# Substitutions in an antibody Fv against a SarA/Rot family regulator

The target is a SarA/Rot family transcriptional regulator from Mammaliicoccus sciuri.

Target sequence: MNINEILDYETRRINIEKHLLLTEDISYQELMILNIIKNYESDIVNMKNLRSEALSYGLDYQKSITSLFKKGYFLKRRCEKDERKVEIYKVDYQKINNKIKVLEQLVNEK

Starting Fv, with VH and VL each numbered sequentially: VH: EVKLEESGGGLVQPGGSMKLSCAASGFSFYSSWRDWVRQSPEKGLEWVAEISSDSYSNAIHYAESVKGRFTVSRDDSKSSVYLQMNSLRAEDTGIYYCSGPTLKYWGQGTLVTVSA VL: QVVLTQSPGIMSASPGEKVTITCSASSSVEDIYWFQQKPGTSPKLWIYSTSQLASGVPARFRGSGSGTSYSLTISRMEAEDAATYYCQQNYSPPETFGGGTKLEIK

Structure prediction before any mutation:
Amino acid sequence: MNINEILDYETRRINIEKHLLLTEDISYQELMILNIIKNYESDIVNMKNLRSEALSYGLDYQKSITSLFKKGYFLKRRCEKDERKVEIYKVDYQKINNKIKVLEQLVNEK
Amino acid sequence: EVKLEESGGGLVQPGGSMKLSCAASGFSFYSSWRDWVRQSPEKGLEWVAEISSDSYSNAIHYAESVKGRFTVSRDDSKSSVYLQMNSLRAEDTGIYYCSGPTLKYWGQGTLVTVSA
Amino acid sequence: QVVLTQSPGIMSASPGEKVTITCSASSSVEDIYWFQQKPGTSPKLWIYSTSQLASGVPARFRGSGSGTSYSLTISRMEAEDAATYYCQQNYSPPETFGGGTKLEIK
């Protein structure tokens, strides 16, 4: 991939990101975190595992997870068996999938 | 559009049993979290039970007041959750709501009356 | 388990008055959720995550608070705001509700 192909990719990514923020009120980083949550295929997600996976992708997860929580994508609670640990639960998969679908539509537009 | 509809309520004697159903429609993914919440004039709103799509036992929780007497279950092929209520008491009387996810969607409720 | 104490239990307000309903938790919670219920209907999620208005909720409503002290405020009471309001926490299992505040229009 040459530098012009990299610039073309970045231009498409920036345009998609602007559209998501403007019309869907979601950042690209937030959407990537939602995809990670979705791929656990579980209504309960260990926060430490989510943090570790987000860091492995180089995502700035702290603000994004807080923002997603405030937007109602999931709840968080103390673990019943170890109150020092926090888990994500009551994940709204309908809401997540709707946002992922919008991204996929934008990527596939030609 | 998401819809939740409870059914199975009615009159029952103390010590009796009753099974409530909650049918869901409009979910693209049927494996969403569900709660049972009841309401009475004396106690107001009271969370009763929760069930996730996860089959682990720690994904099912009960209020202390119903633990050991009530059992929640789900049948995702029918988009339904159930509340089996045994050893019913007068204080279990109330309107039982099905809710989810995150208590955003509520059914209309079904009345359970436990009276001699 | 976390006990949520709402105050007042019942109150009346004239149109245009500022209304404040409080919810006090017996121990620190992360966030409080508010539900509105009118007679003969199911509760409606009104404010989630302490301060976020649910869809269709008028901008005159505001949620605030942290730790053990939370509130729902109506900047200018309208007749349609008469209802019972419940606070709820779900951070420290088990989930618990407040006893409710019945808000009446004068």

However plausible they look, the structures and binding effects below are computed, not measured.

## 1. VH S28A + D35G

What happens when CDR-H1 takes S28A + D35G?

Computed binding drops sharply, and the starting design is kept. There, VH S28 hydrogen-bonds to target Q94 and VH D35 forms a salt bridge with target K90. Neither new residue has the chemistry for those bonds, and the mutant cannot be placed reliably on the target.

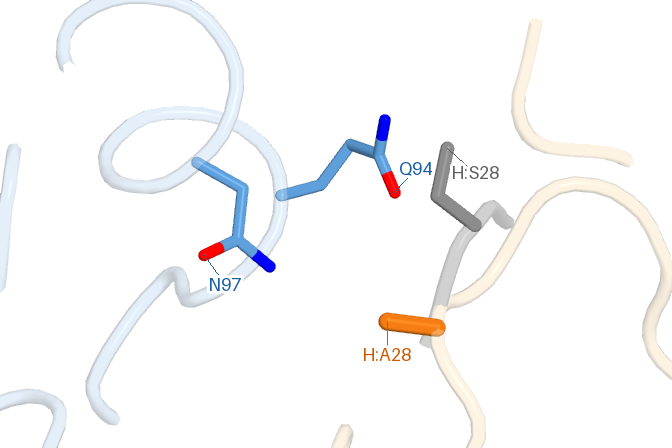
VH S28A near target Q94 and N97, with the old side chain gray, the new one orange and target residues blue. Here and below, any dashes link polar atoms that lie close in one sampled model; a bond that most other predictions lack is treated as absent in the text.

## 2. VH W33G + N58Q

How does the Fv fare with W33G in CDR-H1 and N58Q in CDR-H2?

Predicted affinity is far lower, with no dependable model of the complex. VH W33 lies against target D43, I44, Y89 and K90, whereas VH N58 only grazes I44. Losing the broad indole ring is the likelier cause, though the pair does not isolate it.

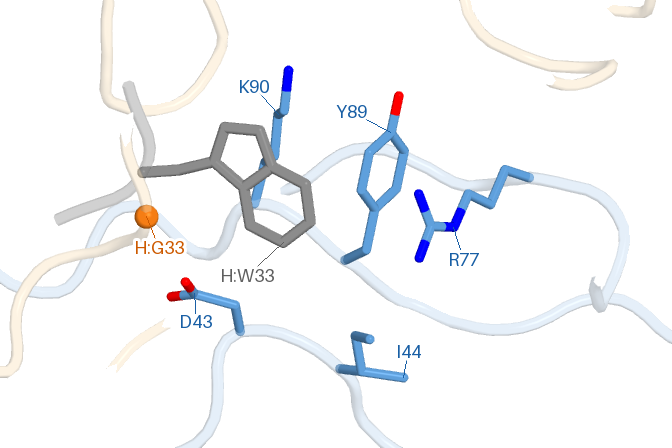
VH W33G among target D43, I44, Y89 and K90.

## 3. VH S28T + VL S49G

What follows from S28T in CDR-H1 together with S49G in CDR-L2?

Computed binding goes down, and the mutant's placement is uncertain. VL S49 hydrogen-bonds to the backbone of target F69 and touches K70. Glycine gives up that hydroxyl, while threonine at VH 28 still has one to offer target Q94, so the glycine may cost more.

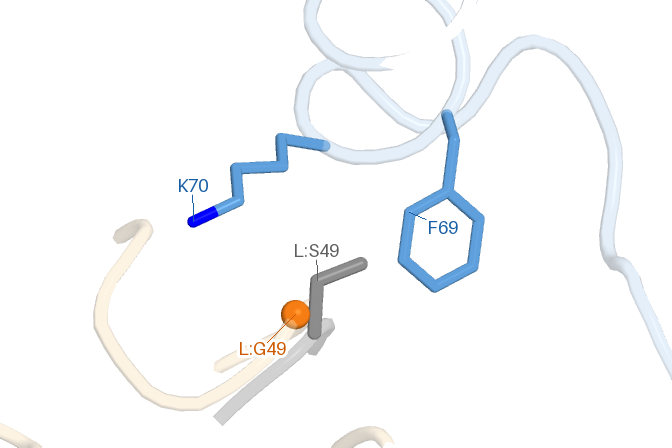
VL S49G beside target F69 and K70.

## 4. VH W33G + VL N90G

What if glycine replaces both W33 in CDR-H1 and N90 in CDR-L3?

Predicted affinity falls steeply, and no convincing complex emerges. The mutant lacks both the VH tryptophan's wide contact surface and the VL N90 side chain that rests on target L75, plausibly leaving hollows in the interface.

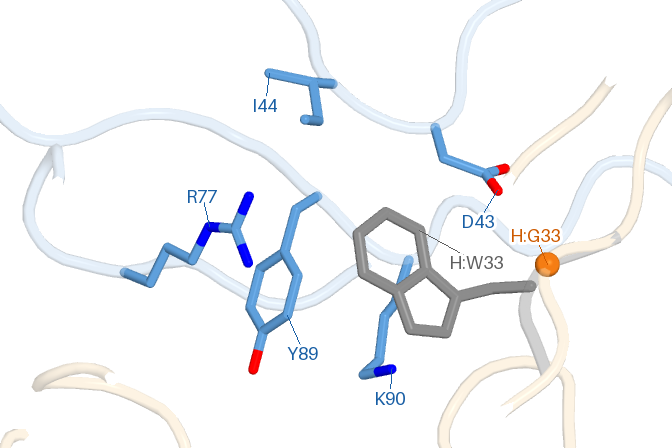
VH W33G with target D43, I44, R77, Y89 and K90.

## 5. VH G26A + VL P93Q

What do G26A in CDR-H1 and P93Q in CDR-L3 do?

Computed binding goes up, making this the best design so far. VL P93 only brushes target R77 and R78; glutamine lies against R77 and E80 and hydrogen-bonds to the R78 backbone. VH 26 loses its faint touch on target Q94, so the longer, polar glutamine is the likelier contributor. The gain comes despite the loss of contacts from VH E50 to target K90 and VH T102 to target L75.

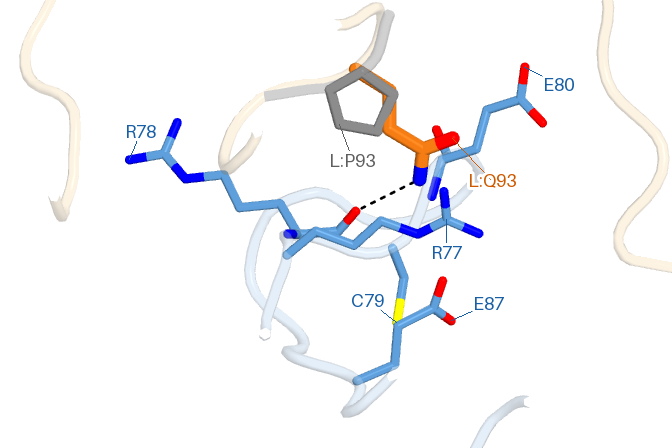
VL P93Q beside target R77, R78 and E80.

## 6. VH W33Y + VL E30D + VL S49D

How does mutant 5 respond to W33Y in CDR-H1, E30D in CDR-L1 and S49D in CDR-L2?

Its predicted affinity becomes much lower, and its placement is unresolved. Tyrosine may cover too little of the surface that VH W33 fills. Aspartate shortens the reach of VL 30 toward its salt-bridge partner, target K76, and puts a charge at VL 49 beside target F69 and K70. Their separate effects are unknown.

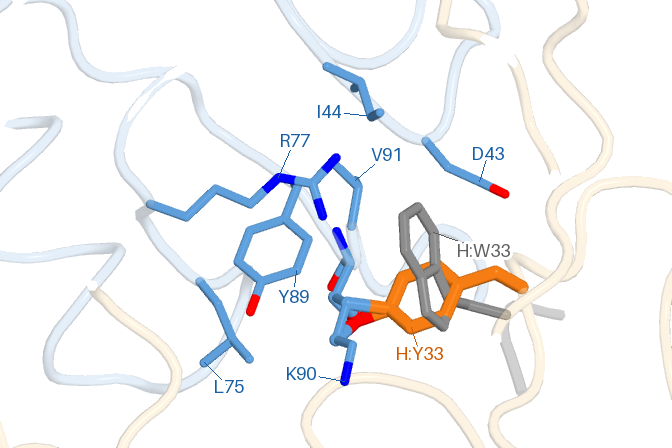
VH W33Y among target D43, I44, Y89 and K90.

## 7. VH D35Y + E50Y

What comes of placing tyrosines at D35 in CDR-H1 and E50 in CDR-H2?

Computed binding goes far down. VH D35 pairs with target K90, and VH E50 with target R77. Bulky, neutral rings can keep neither salt bridge, which may explain why no reliable complex is found.

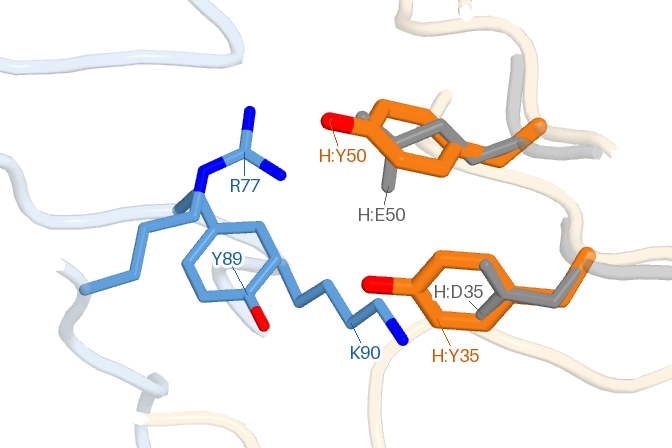
VH D35Y + E50Y, overlaid on the earlier design's pose, near target R77, Y89 and K90.

## 8. VH W33H + E50F + A59I

What is the effect of W33H in CDR-H1 with E50F + A59I in CDR-H2?

The result is a far lower predicted affinity, without a trustworthy structure. Histidine shrinks the ring at VH 33, phenylalanine removes the charge facing target R77, and isoleucine adds bulk where VH A59 already meets target I44. Any of these could contribute.

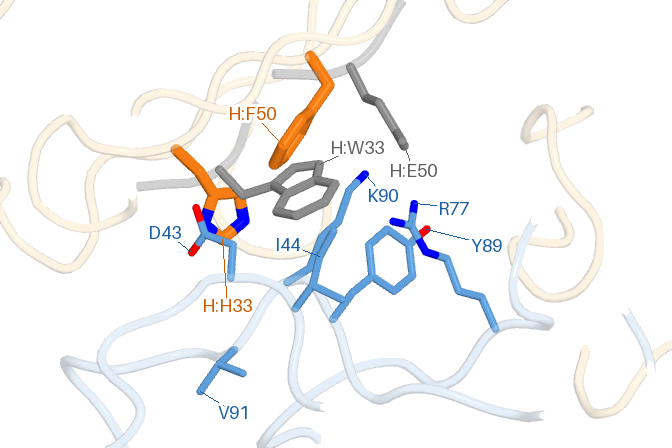
VH W33H + E50F near target I44, R77, Y89 and K90.

## 9. VH F29Y + D35Y

Where do F29Y + D35Y, both in CDR-H1, leave the design?

Computed binding is sharply down, and the binding mode is unclear. VH F29 has no lasting target contact in mutant 5, so suspicion falls on the lost salt bridge from VH D35 to target K90. Mutants 1 and 7 agree, though neither changes D35 alone.

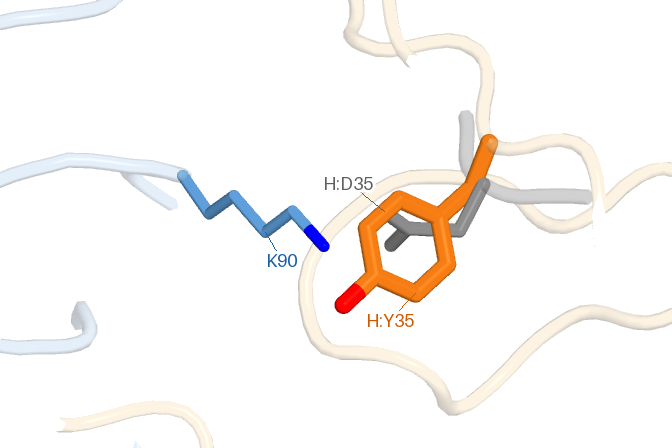
VH D35Y beside target K90.

## 10. VH D54S + VL Q52E + VL Q93P

What if D54S in CDR-H2 and Q52E in CDR-L2 accompany Q93P in CDR-L3?

Predicted affinity is lower. The serine removes an acid near target D43, and VL E52 gains a salt bridge to target K70, both seemingly helpful. However, VL P93 loses the hydrogen bond to target R78 and the contact with E80, which probably outweighs them.

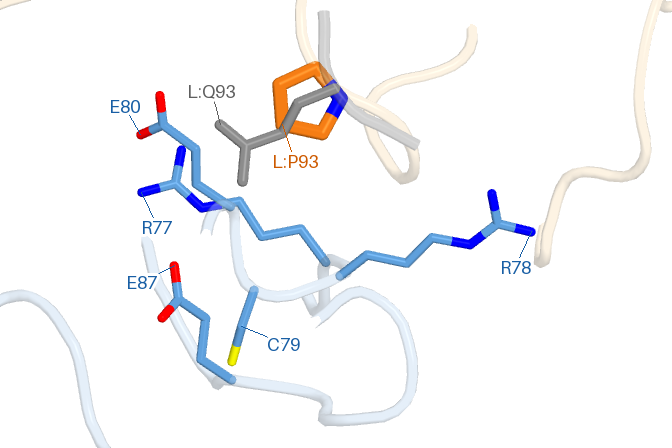
VL Q93P beside target R77, R78 and E80.

## 11. VL S49G + N90D

How do S49G in CDR-L2 and N90D in CDR-L3 play out?

Computed binding falls a long way, leaving no credible arrangement. Glycine removes the side chain touching target F69 and K70. VL N90 bonds to target Y89 through its own backbone, which aspartate retains, so any harm there may come from burying a charge near target L75.

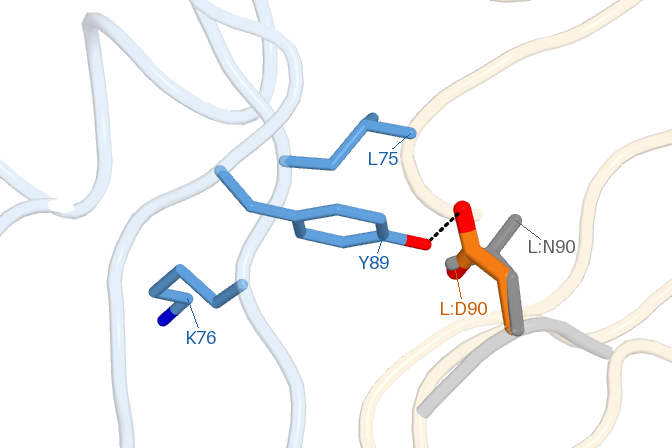
VL N90D near target L75, K76 and Y89.

## 12. VH S28T + VH D54S + VL E30D

What results from S28T in CDR-H1, D54S in CDR-H2 and E30D in CDR-L1?

Predicted affinity is essentially unchanged, so mutant 5 stays the best design so far. The shorter acid at VL 30 keeps the salt bridge with target K76. VH T28 picks up a contact with target Q94, and VH S54 removes the like charge near target D43, without net benefit.

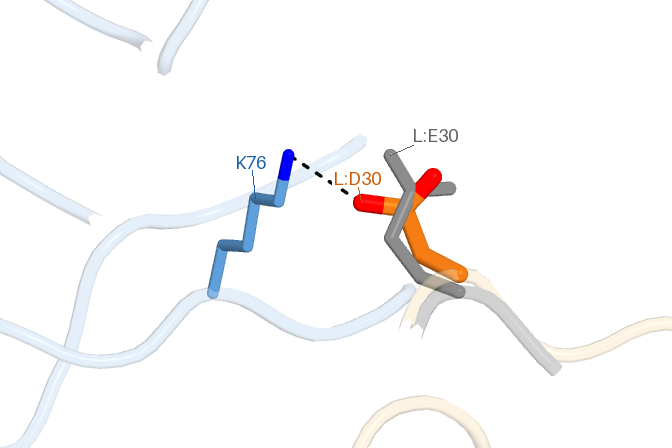
VL E30D beside target K76.

## 13. VL Y33G + Q93H

What happens with Y33G in CDR-L1 and Q93H in CDR-L3?

Computed binding goes down. Glycine takes an aromatic ring off target L75, although VH T102 now touches that leucine. VL H93 hydrogen-bonds to target R77 but lacks glutamine's contacts with R78 and E80. Either loss could be responsible.

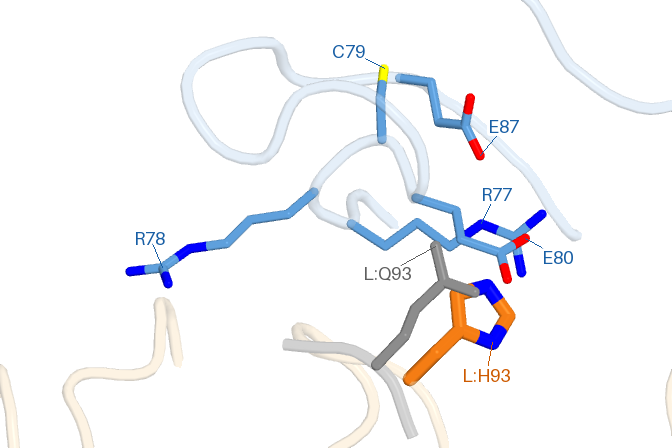
VL Q93H near target R77, R78 and E80.

## 14. VH S28T + VL N90H

How does S28T in CDR-H1 combine with N90H in CDR-L3?

Predicted affinity is higher, and both substitutions carry forward. VL 90 trades its backbone hydrogen bond to target Y89 for contact with L75, whose nonpolar surface may suit a flat ring. VH T28 makes no stable contact, pointing tentatively to the histidine. Elsewhere, VL S49 gains a hydrogen bond to the target K70 backbone, and VL Q93 leaves target E80.

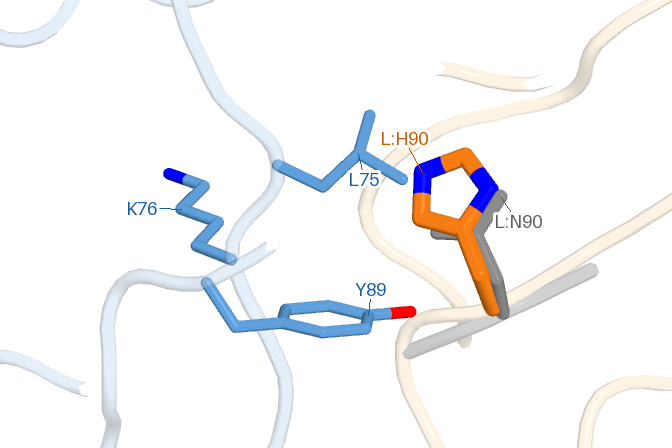
VL N90H near target L75, K76 and Y89.

## 15. VH Y56R + VL Y48R + VL Y91F

What do Y56R in CDR-H2, Y48R in the VL framework and Y91F in CDR-L3 do to mutant 14?

Computed binding goes up, and this becomes the best design so far. VL R48 still lies on target K71 and G72 and adds a hydrogen bond to the K70 backbone. VL F91 exchanges target K76 for nonpolar V86 while holding R77 and R78. VH R56 touches only target S42, where tyrosine also reached E41, D43 and Y93. VH T102 also gains a backbone hydrogen bond with target K90, so the benefit may be spread over several sites.

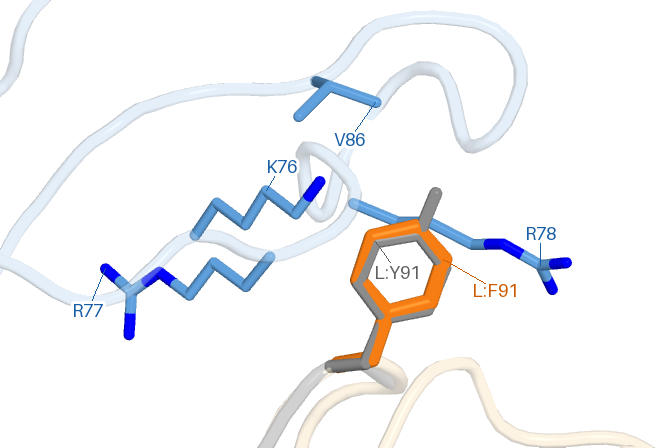
VL Y91F among target K76, R77, R78 and V86.

## 16. VH R56D + VL R48Y

What if R56D in CDR-H2 is paired with R48Y in the VL framework?

Predicted affinity is lower than for mutant 15. VL Y48 loses the hydrogen bond to target K70, and VH D56 leaves target S42, perhaps repelled by nearby E41 and D43. CDR-H3 also loses its backbone bond with target K90. At least one arginine seems useful, but the pair cannot show which.

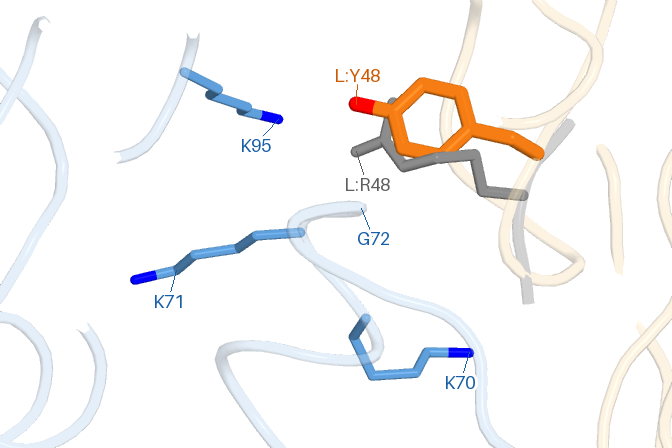
VL R48Y beside target K70, K71 and G72.

## 17. VH A26P + S53K + S57I

What follows from A26P in CDR-H1 with S53K + S57I in CDR-H2?

Computed binding holds about level, and the substitutions are not kept. VH K53 replaces serine's side-chain hydrogen bond to target D43 with a salt bridge and reaches Y93. VH I57 keeps target S42 but loses D43, while VH 26 still has no lasting contact. The backbone bond between VH T102 and target K90 disappears, so gains and losses may cancel.

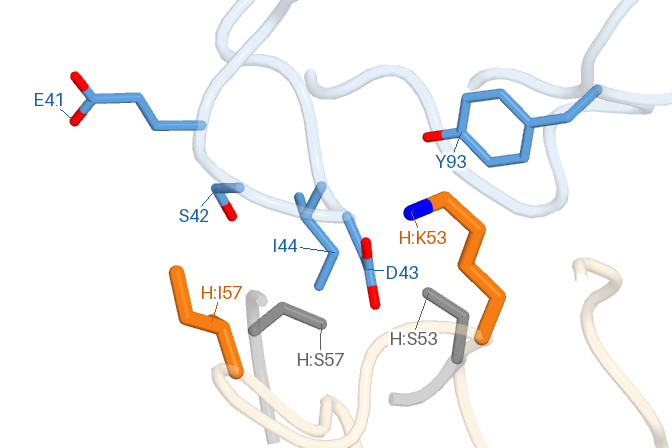
VH S53K + S57I near target S42, D43 and Y93.

## What the predictions favor

Mutant 15 is the best design overall, with far higher predicted affinity than the start and a confidently modelled interface. It carries VH G26A + S28T + Y56R and VL Y48R + N90H + Y91F + P93Q.

Final sequence: VH: EVKLEESGGGLVQPGGSMKLSCAASAFTFYSSWRDWVRQSPEKGLEWVAEISSDSRSNAIHYAESVKGRFTVSRDDSKSSVYLQMNSLRAEDTGIYYCSGPTLKYWGQGTLVTVSA VL: QVVLTQSPGIMSASPGEKVTITCSASSSVEDIYWFQQKPGTSPKLWIRSTSQLASGVPARFRGSGSGTSYSLTISRMEAEDAATYYCQQHFSQPETFGGGTKLEIK

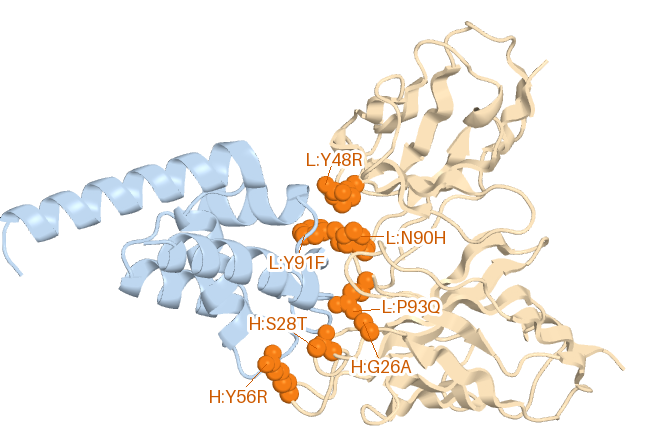
The final complex, with the target pale blue, the binder pale orange and side chains that differ from the start as orange spheres.

Because substitutions always come in groups, preferences at single positions are inferences. In VH, the predictions favor tryptophan at 33 against target D43, I44, Y89 and K90, with acids at 35 and 50 facing K90 and R77. VL E95 supplies another acid for target K90.

In VL, they favor rings at 33 and 90 over target L75, phenylalanine at 91 against target R77, R78 and V86, and serine at 49 beside target F69. Long polar side chains that reach the target backbone also appear useful: VL R48 to K70 and VL Q93 to R78.

The predictions argue against smaller residues at VH 33, removing the acids at VH 35 and 50, glycine at VL 33, glycine or aspartate at VL 49 and 90, and proline at VL 93. VH 26, 28 and 54 look more permissive, and an added salt bridge does not guarantee higher predicted affinity.